Side-chain preferences of a minibinder against a Hyphomicrobiales acyl carrier protein

The target was an acyl carrier protein from Hyphomicrobiales, with the sequence: MLEGIEPDTLERLLDLVAKEGMVERDALKPDASFEDLGIESADMVVILMAIEEEFGVYIPVDGELAEATTVGDFLKVLSERMKEGAA

The starting design was a minibinder of 92 residues: SRKDKDRRVAQRFAKEAVAVIEAKFAAAGLSASDNTEADMPLLAAFMHPVLRIIRELSEDDMSEDELFEKVRAAAPDPVRQFERDIDDFLAQ

Structure prediction before any mutation:
């Protein structure tokens, strides 16, 4: 499902989400919802800023990114934003 | 570590900011969104300057509580802008 992301980058992203969201790495399946994981909007913003720091990019937060309710949807939108922010 | 401390302080500010958004939404007669939809851009605009202040003030031997208090004392302008941003959002 997330084949547009290099495997090493995906692993680093998932590690950051698990660390910052305080969830088990095994719980971060593509169809897992943030609500079920207990990840709130405050956690999401901190996760995004950790990602910006790790990858040296700026990631604009808009409604599309905020509407991503599952890990898979979030990573998909995030990947698209990272390509744009890297420019 | 310093990065872990900075992250925990940032999370404390983010949680307080969500509480402010929810209180202002409730006062306007709106239910708070469950997760990230309406409040995430407002949070991001607040958290960018807050994270900059955290990184400027953080020291390896500083406690989490000390860093939190120092950042809070240094952030009156980001807090005022954040409250205006929420009020502007609700006016539309």
């Amino acid at each position: 499902m997330l084949e547009g992301i290099e495997p090493d980058t995906l692993e680093r992203l998932l590690d950051l989400v698990a660390k910052e969201g305080m969830v088990e790495r095994d719980a971060l399946k593509p169809d897992a919802s943030f609500e079920d994981l207990g990840i709130e909007s405050a956690d999401m913003v901190v996760i995004l800023m950790a990602i910006e720091e790790e990858f040296g990019v700026y990631i604009p937060v808009d409604g599309e990114l905020a509407e991503a309710t599952t890990v898979g949807d979030f990573l998909k939108v995030l990947s698209e934003r990272m390509k744009e922010g890297a420019a | 570590s310093r990065k872990d401390k900075d992250r925990r302080v940032a999370q404390r500010f983010a949680k307080e900011a969500v509480a402010v958004i929810e209180a202002k939404f409730a006062a306007a007669g709106l239910s708070a969104s469950d997760n990230t939809e309406a409040d995430m851009p407002l949070l991001a605009a607040f958290m960018h300057p807050v994270l900059r202040i955290i990184r400027e003030l953080s020291e390896d031997d500083m406690s989490e509580d000390e860093l939190f208090e120092k950042v809070r004392a240094a952030a009156p302008d980001p807090v005022r802008q954040f409250e205006r941003d929420i009020d502007d959002f609700l006016a539309q």

The site centred on a target helix that presented Ala42, Val45 and Met49, with Tyr58, Val61 and Ala66 extending the nonpolar surface and acidic residues around its edge. The binder's second helix covered much of this surface with Met40, Leu43, Met47 and their neighbours. Its first helix lay against target Ala42 and formed salt bridges from Asp4 and Arg7 to target Lys19 and Glu20, respectively. All structures and binding outcomes were computed, and none was measured. Each mutant was made from the running best, initially the starting design, and compared with it.

Ala14Ile, in the first helix, left the ranking about the same. Isoleucine kept the alanine's contact with target Ala42 and also reached Val45, but the extra nonpolar contact brought no evident benefit, and the starting design was retained.

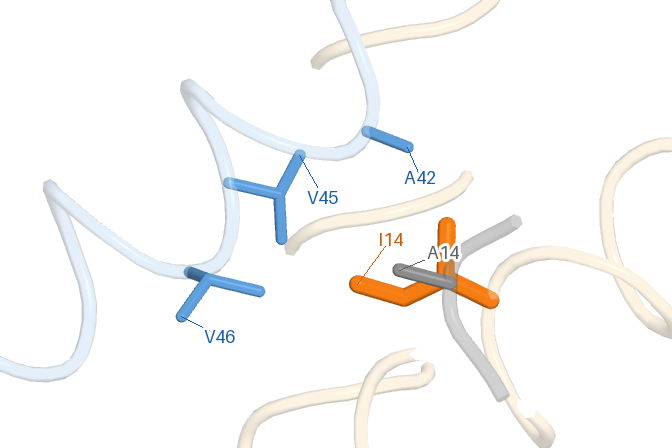
Ala14Ile is shown with the old side chain in gray, the new one in orange, and target Ala42, Val45 and Val46 in blue. In every panel, a dashed line is a polar contact in that particular model; the discussion ignores those that don't recur across predictions.

Ala14Phe ranked lower and was set aside. Whereas alanine had rested on target Ala42, this mutant could not be placed reliably on the target. A rigid aromatic ring may have been harder to accommodate here than isoleucine.

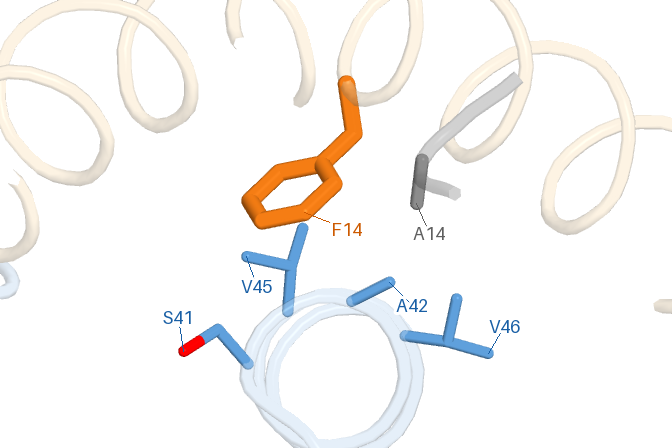
Ala14Phe is shown beside target Ser41, Ala42, Val45 and Val46.

With Met40Lys + Leu43Tyr, both in the second helix, predicted affinity fell. Met40 had lain against target Met44, Val45, Val61 and Ala66, and Leu43 against Val45, but the mutant's binding geometry was uncertain. Placing a charge on that nonpolar patch would plausibly be costly, although the larger tyrosine could also have been responsible. Neither swap was kept.

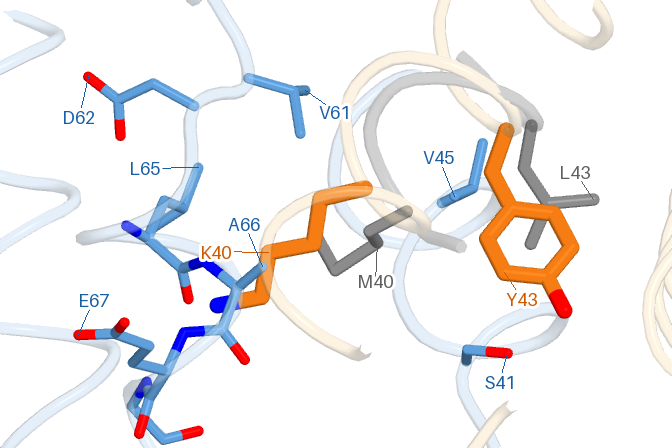
Met40Lys + Leu43Tyr is overlaid on the earlier design's pose, near target Ser41, Val45, Val61 and Ala66.

Lys15Arg + Asn35Tyr was predicted to be harmless, with no gain to carry forward. Arginine in the first helix only grazed target Ala42 and Asp43, as lysine had, and loop position 35 made no lasting target contact with either side chain.

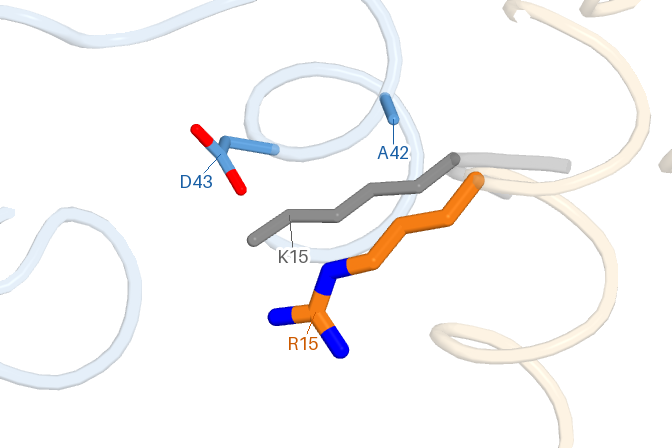
Lys15Arg is shown near target Ala42 and Asp43.

Val18Gln ranked higher and became the running best. Valine, in the first helix, had offered only nonpolar contact with target Ala42. Glutamine preserved the contact and added a hydrogen bond to the backbone of the same residue. The gain probably came from its amide, which could engage a polar main-chain group as valine could not.

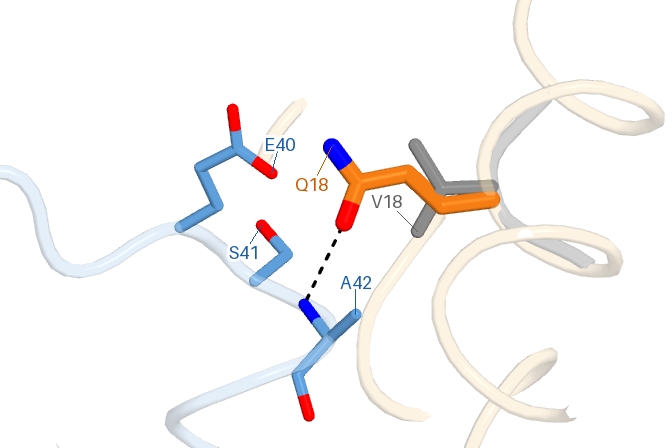
Val18Gln is shown with target Glu40, Ser41 and Ala42.

Predicted affinity rose sharply with Thr36Lys + Pro41Lys, and both second-helix swaps were carried forward. Threonine had scarcely reached target Ala66, whereas Lys36 lay along Ala66 and Glu67. Lys41 touched target Val61, as proline had. Elsewhere, binder Gln18 gained hydrogen bonds to target Glu40 and Ser41, while binder Met40 and Ala44 drew away from Val61. The longer reach at position 36 may have helped, as may removing a proline, which cannot donate a helical backbone hydrogen bond. The pair did not separate these effects.

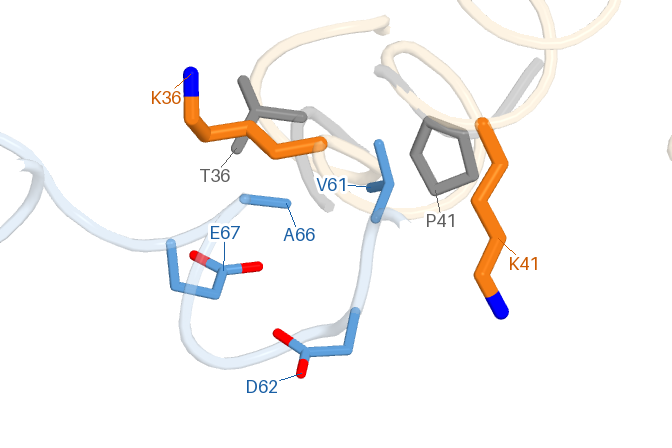
Thr36Lys + Pro41Lys is shown with target Val61, Asp62, Ala66 and Glu67.

Arg7Asp + Gln11Asn + Lys15Trp + Ala44Trp was expected to reduce affinity and was dropped. In the first helix, Asp7 replaced a salt bridge to target Glu20 with a like charge, and the shorter Asn11 lost the hydrogen bond to that residue's backbone. Trp15 gave up the salt bridges that lysine by then made with target Glu40 and Asp43, though it touched both and hydrogen-bonded to Asp43. In the second helix, Trp44 reached target Leu48, Met49, Glu52 and Val61. Poorer charge pairing and added bulk were both plausible causes.

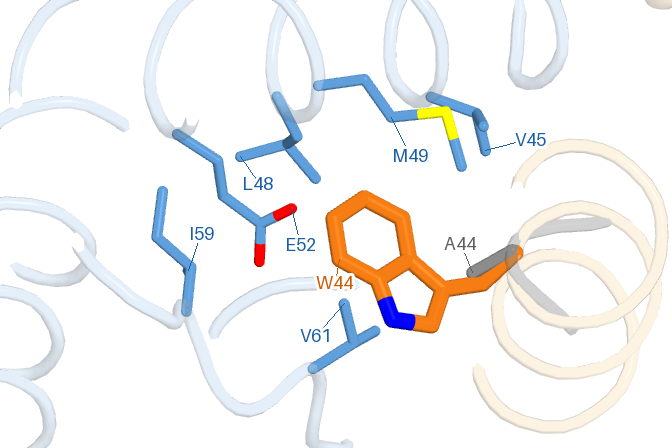
Ala44Trp is shown among target Val45, Leu48, Met49, Glu52, Ile59 and Val61.

Ala10Leu + Gln11Arg + Met47Leu + Leu51His was predicted to be helpful and became the running best. Leu10 extended from the first helix onto target Val46 and Met49, a surface that alanine had hardly reached. Arg11 exchanged the backbone hydrogen bond at target Glu20 for contact with Met22. In the second helix, Leu47 still covered target Val45 and Met49, and His51 stayed on Met49. Binder Arg7 also gained a salt bridge to target Glu53, while binder His48 left target Tyr58 and hydrogen-bonded to Glu52. Fuller coverage of the nonpolar helix and its acidic edge may explain the gain, but no single swap could be credited.

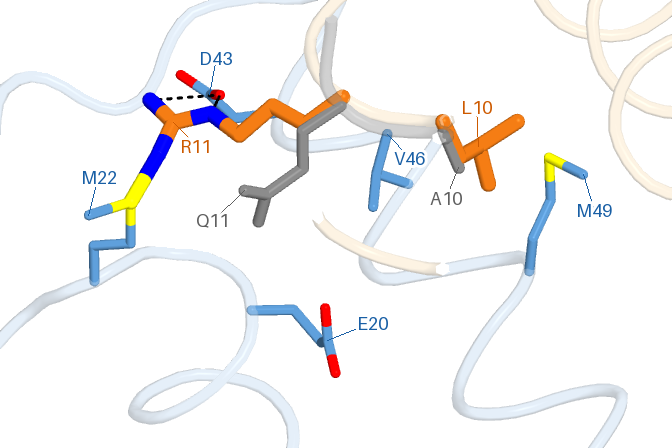
Ala10Leu + Gln11Arg is shown with target Glu20, Met22, Asp43, Val46 and Met49.

The mutant Leu43Tyr + Ala44Trp ranked lower and was not kept. Both second-helix rings found additional contacts: Tyr43 added target Ala42 to Ser41 and Val45, and Trp44 spread over target Val45, Tyr58, Pro60 and Val61. However, binder Gln18 lost its hydrogen bonds to target Ser41 and the Ala42 backbone. The larger side chains may have disturbed the seating of the neighbouring helix.

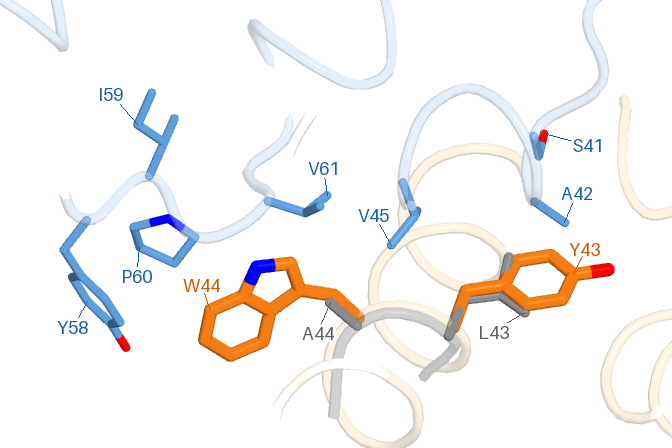
Leu43Tyr + Ala44Trp is shown against target Ser41, Ala42, Val45, Tyr58, Pro60 and Val61.

Glu37Leu + Leu47Val, also in the second helix, was predicted to be harmful, so the running best stood. Leu37 touched more of the target around Val61 and Ala66 but could not reproduce glutamate's hydrogen bond to the Gly63 backbone. The shorter Val47 held target Val45 and lost Met49, and binder His48 lost its bond to target Glu52. Either the missing polar bonds or the thinner nonpolar cover could have accounted for the decline.

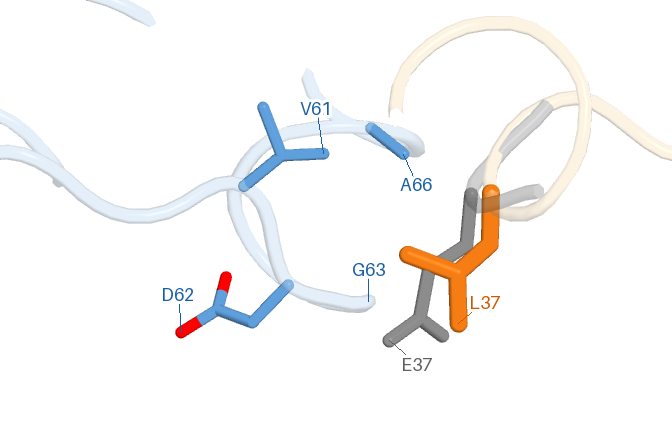
Glu37Leu is shown beside target Val61, Asp62, Gly63 and Ala66.

Predicted affinity hardly moved with Lys15Ile, which was not adopted. The salt bridges to target Glu40 and Asp43 disappeared, as did the hydrogen bonds from binder Gln18 to target Glu40 and Ser41. These interactions therefore appeared dispensable, perhaps because water competes well for polar groups at the edge of an interface.

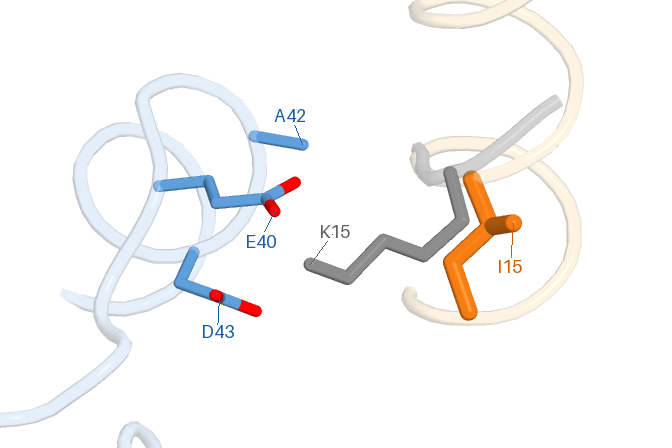
Lys15Ile is shown near target Glu40, Ala42 and Asp43.

Glu59Asp ranked level with the running best and did not replace it. The swap conserved the charge of a binder loop residue that had no persistent contact with the target before or after.

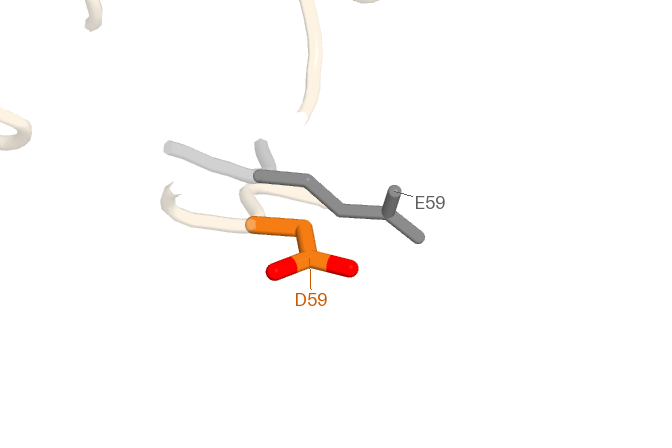
Glu59Asp is shown with no target residue close enough to be drawn.

Asp39His, in the second helix, was predicted to be neutral and was left behind. Aspartate had hydrogen-bonded to target Ser41, whereas histidine simply rested against it, suggesting that this particular bond was not essential.

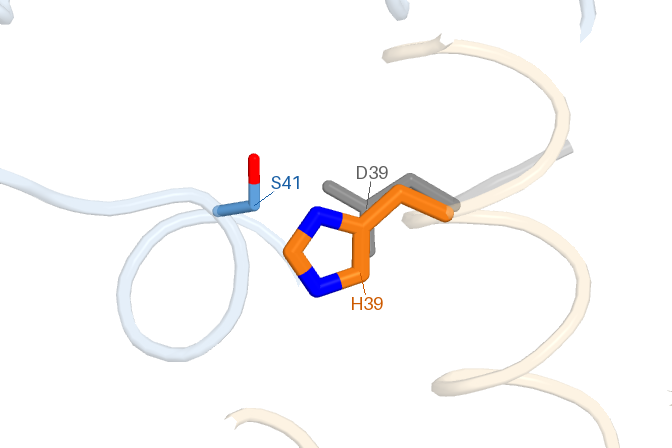
Asp39His is shown next to target Ser41.

Lys36Gln made little difference to predicted affinity, and lysine was retained. Glutamine stayed against target Ala66 without the backbone hydrogen bond that lysine made there in the running best. Neither that bond nor the positive charge seemed necessary.

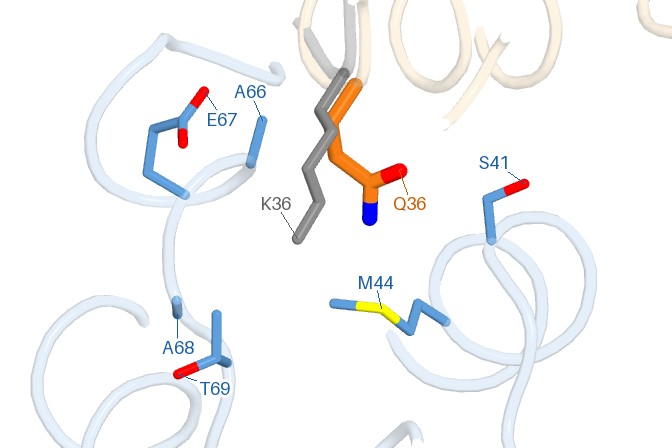
Lys36Gln is shown with target Met44, Ala66, Glu67 and their neighbours.

Ala14Phe + Lys15Met + Lys36Ile + His51Lys ranked far lower and was discarded. Phe14 pressed on target Ala42 and Val46, Met15 lost lysine's salt bridges, and Ile36 touched target Ala66 without a hydrogen bond. Lys51 bonded to the backbone of target Met49 and paired with Glu53, while binder Arg7 lost its own bridge to Glu53 and binder Leu10 lost contact with Met49. Phe14 was a reasonable suspect, having ranked lower alone, whereas other swaps at positions 15 and 36 had been tolerated. Competition between Lys51 and Arg7 may have added to the loss.

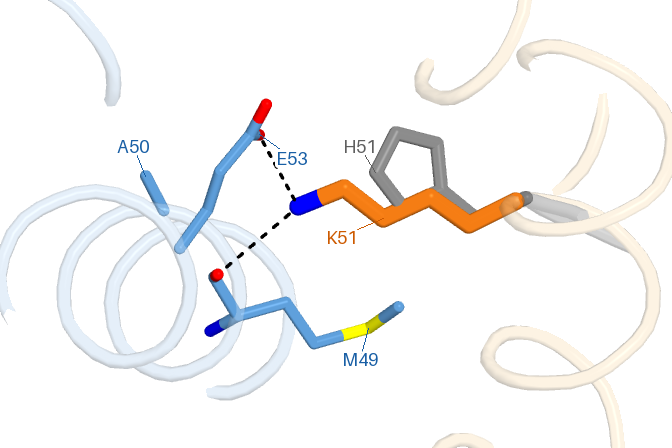
His51Lys is shown with target Met49, Ala50 and Glu53.

The ranking was essentially unchanged by Asp39Thr + Pro78Val, and neither swap was taken up. Thr39 only brushed target Ser41, again suggesting that aspartate's hydrogen bond could be spared. Position 78, in the binder's third helix, made no sustained target contact in either form.

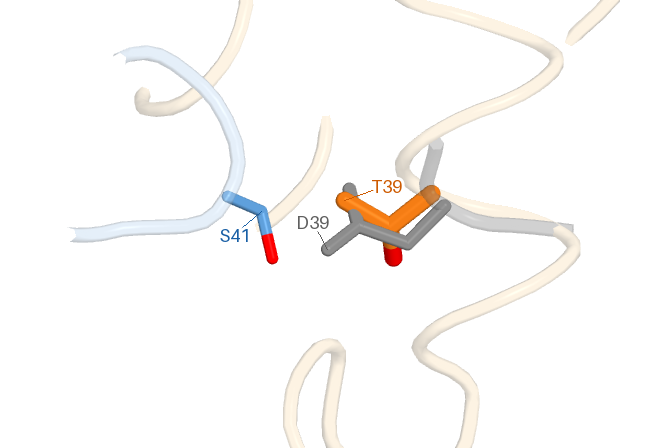
Asp39Thr is shown near target Ser41.

Lys41Ala was predicted to be harmless but did not displace the running best. Alanine touched target Val61 just as lysine had. If position 41 contributed to the earlier large gain, the removal of proline was thus a likelier cause than the arrival of lysine.

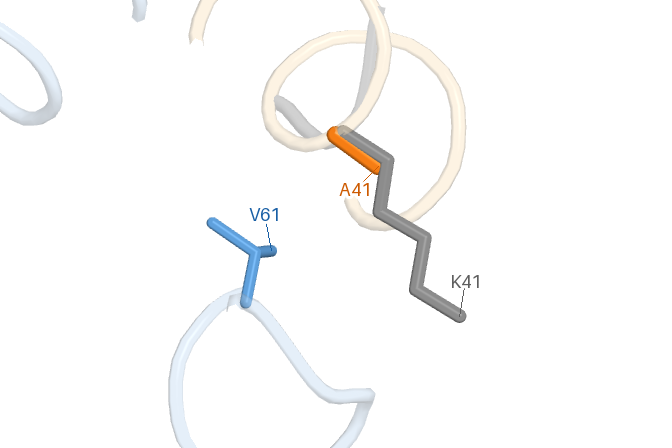
Lys41Ala is shown beside target Val61.

Arg7Trp + Lys41Glu ranked about the same and was not carried forward. Trp7 lost the salt bridges to target Glu20 and Glu53 but lay across both residues, along with Val46, Met49 and Ala50, so broader packing may have compensated for the charge pairing. Glu41 remained on target Val61 despite its reversed charge.

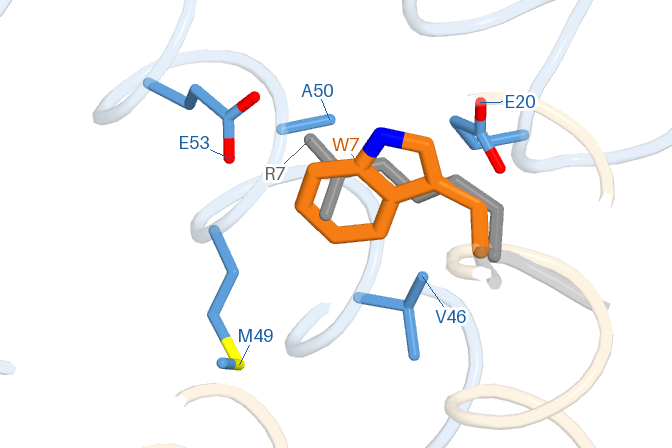
Arg7Trp is shown with target Glu20, Val46, Met49, Ala50 and Glu53.

The best design overall carried Ala10Leu + Gln11Arg + Val18Gln + Thr36Lys + Pro41Lys + Met47Leu + Leu51His. It ranked far higher than the starting design, and its interface was predicted with confidence. Its sequence was: SRKDKDRRVLRRFAKEAQAVIEAKFAAAGLSASDNKEADMKLLAAFLHPVHRIIRELSEDDMSEDELFEKVRAAAPDPVRQFERDIDDFLAQ

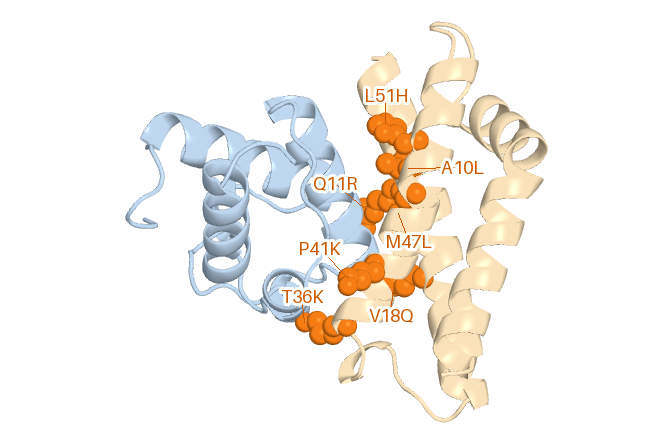
The whole final complex is shown with the target in pale blue, the binder in pale orange, and the side chains that differ from the start as orange spheres.

Taken together, the predictions favored medium-sized nonpolar side chains over the centre of the site: binder Leu10 on target Val46 and Met49, Leu43 and Leu47 around target Val45 and Met49, and Met40 among target Met44, Val45, Val61 and Ala66. These positions were changed only in combination, so their individual weights remained uncertain. Around them, the favored design placed polar side chains within reach of the target backbone. Binder Gln18 at target Ala42 was the only gain isolated by a single swap, and the case for binder Glu37 at target Gly63 was less direct. Binder Arg7 and His48 met the acidic edge at target Glu20, Glu53 and Glu52, although tryptophan was also accepted at position 7. Position 36 took a long polar side chain, either lysine or glutamine, position 41 accepted each replacement tried for proline, and positions 15 and 39 were permissive.

The predictions disfavored phenylalanine at binder position 14. With the caution due to combined swaps, they also argued against large rings at 43 and 44, a charge at 40, a shortened side chain at 47, and an acidic residue at 7 facing target Glu20. What they favored was a closely fitted nonpolar centre bordered by hydrogen bonds to the target backbone, with little reward for bulk that merely added contacts.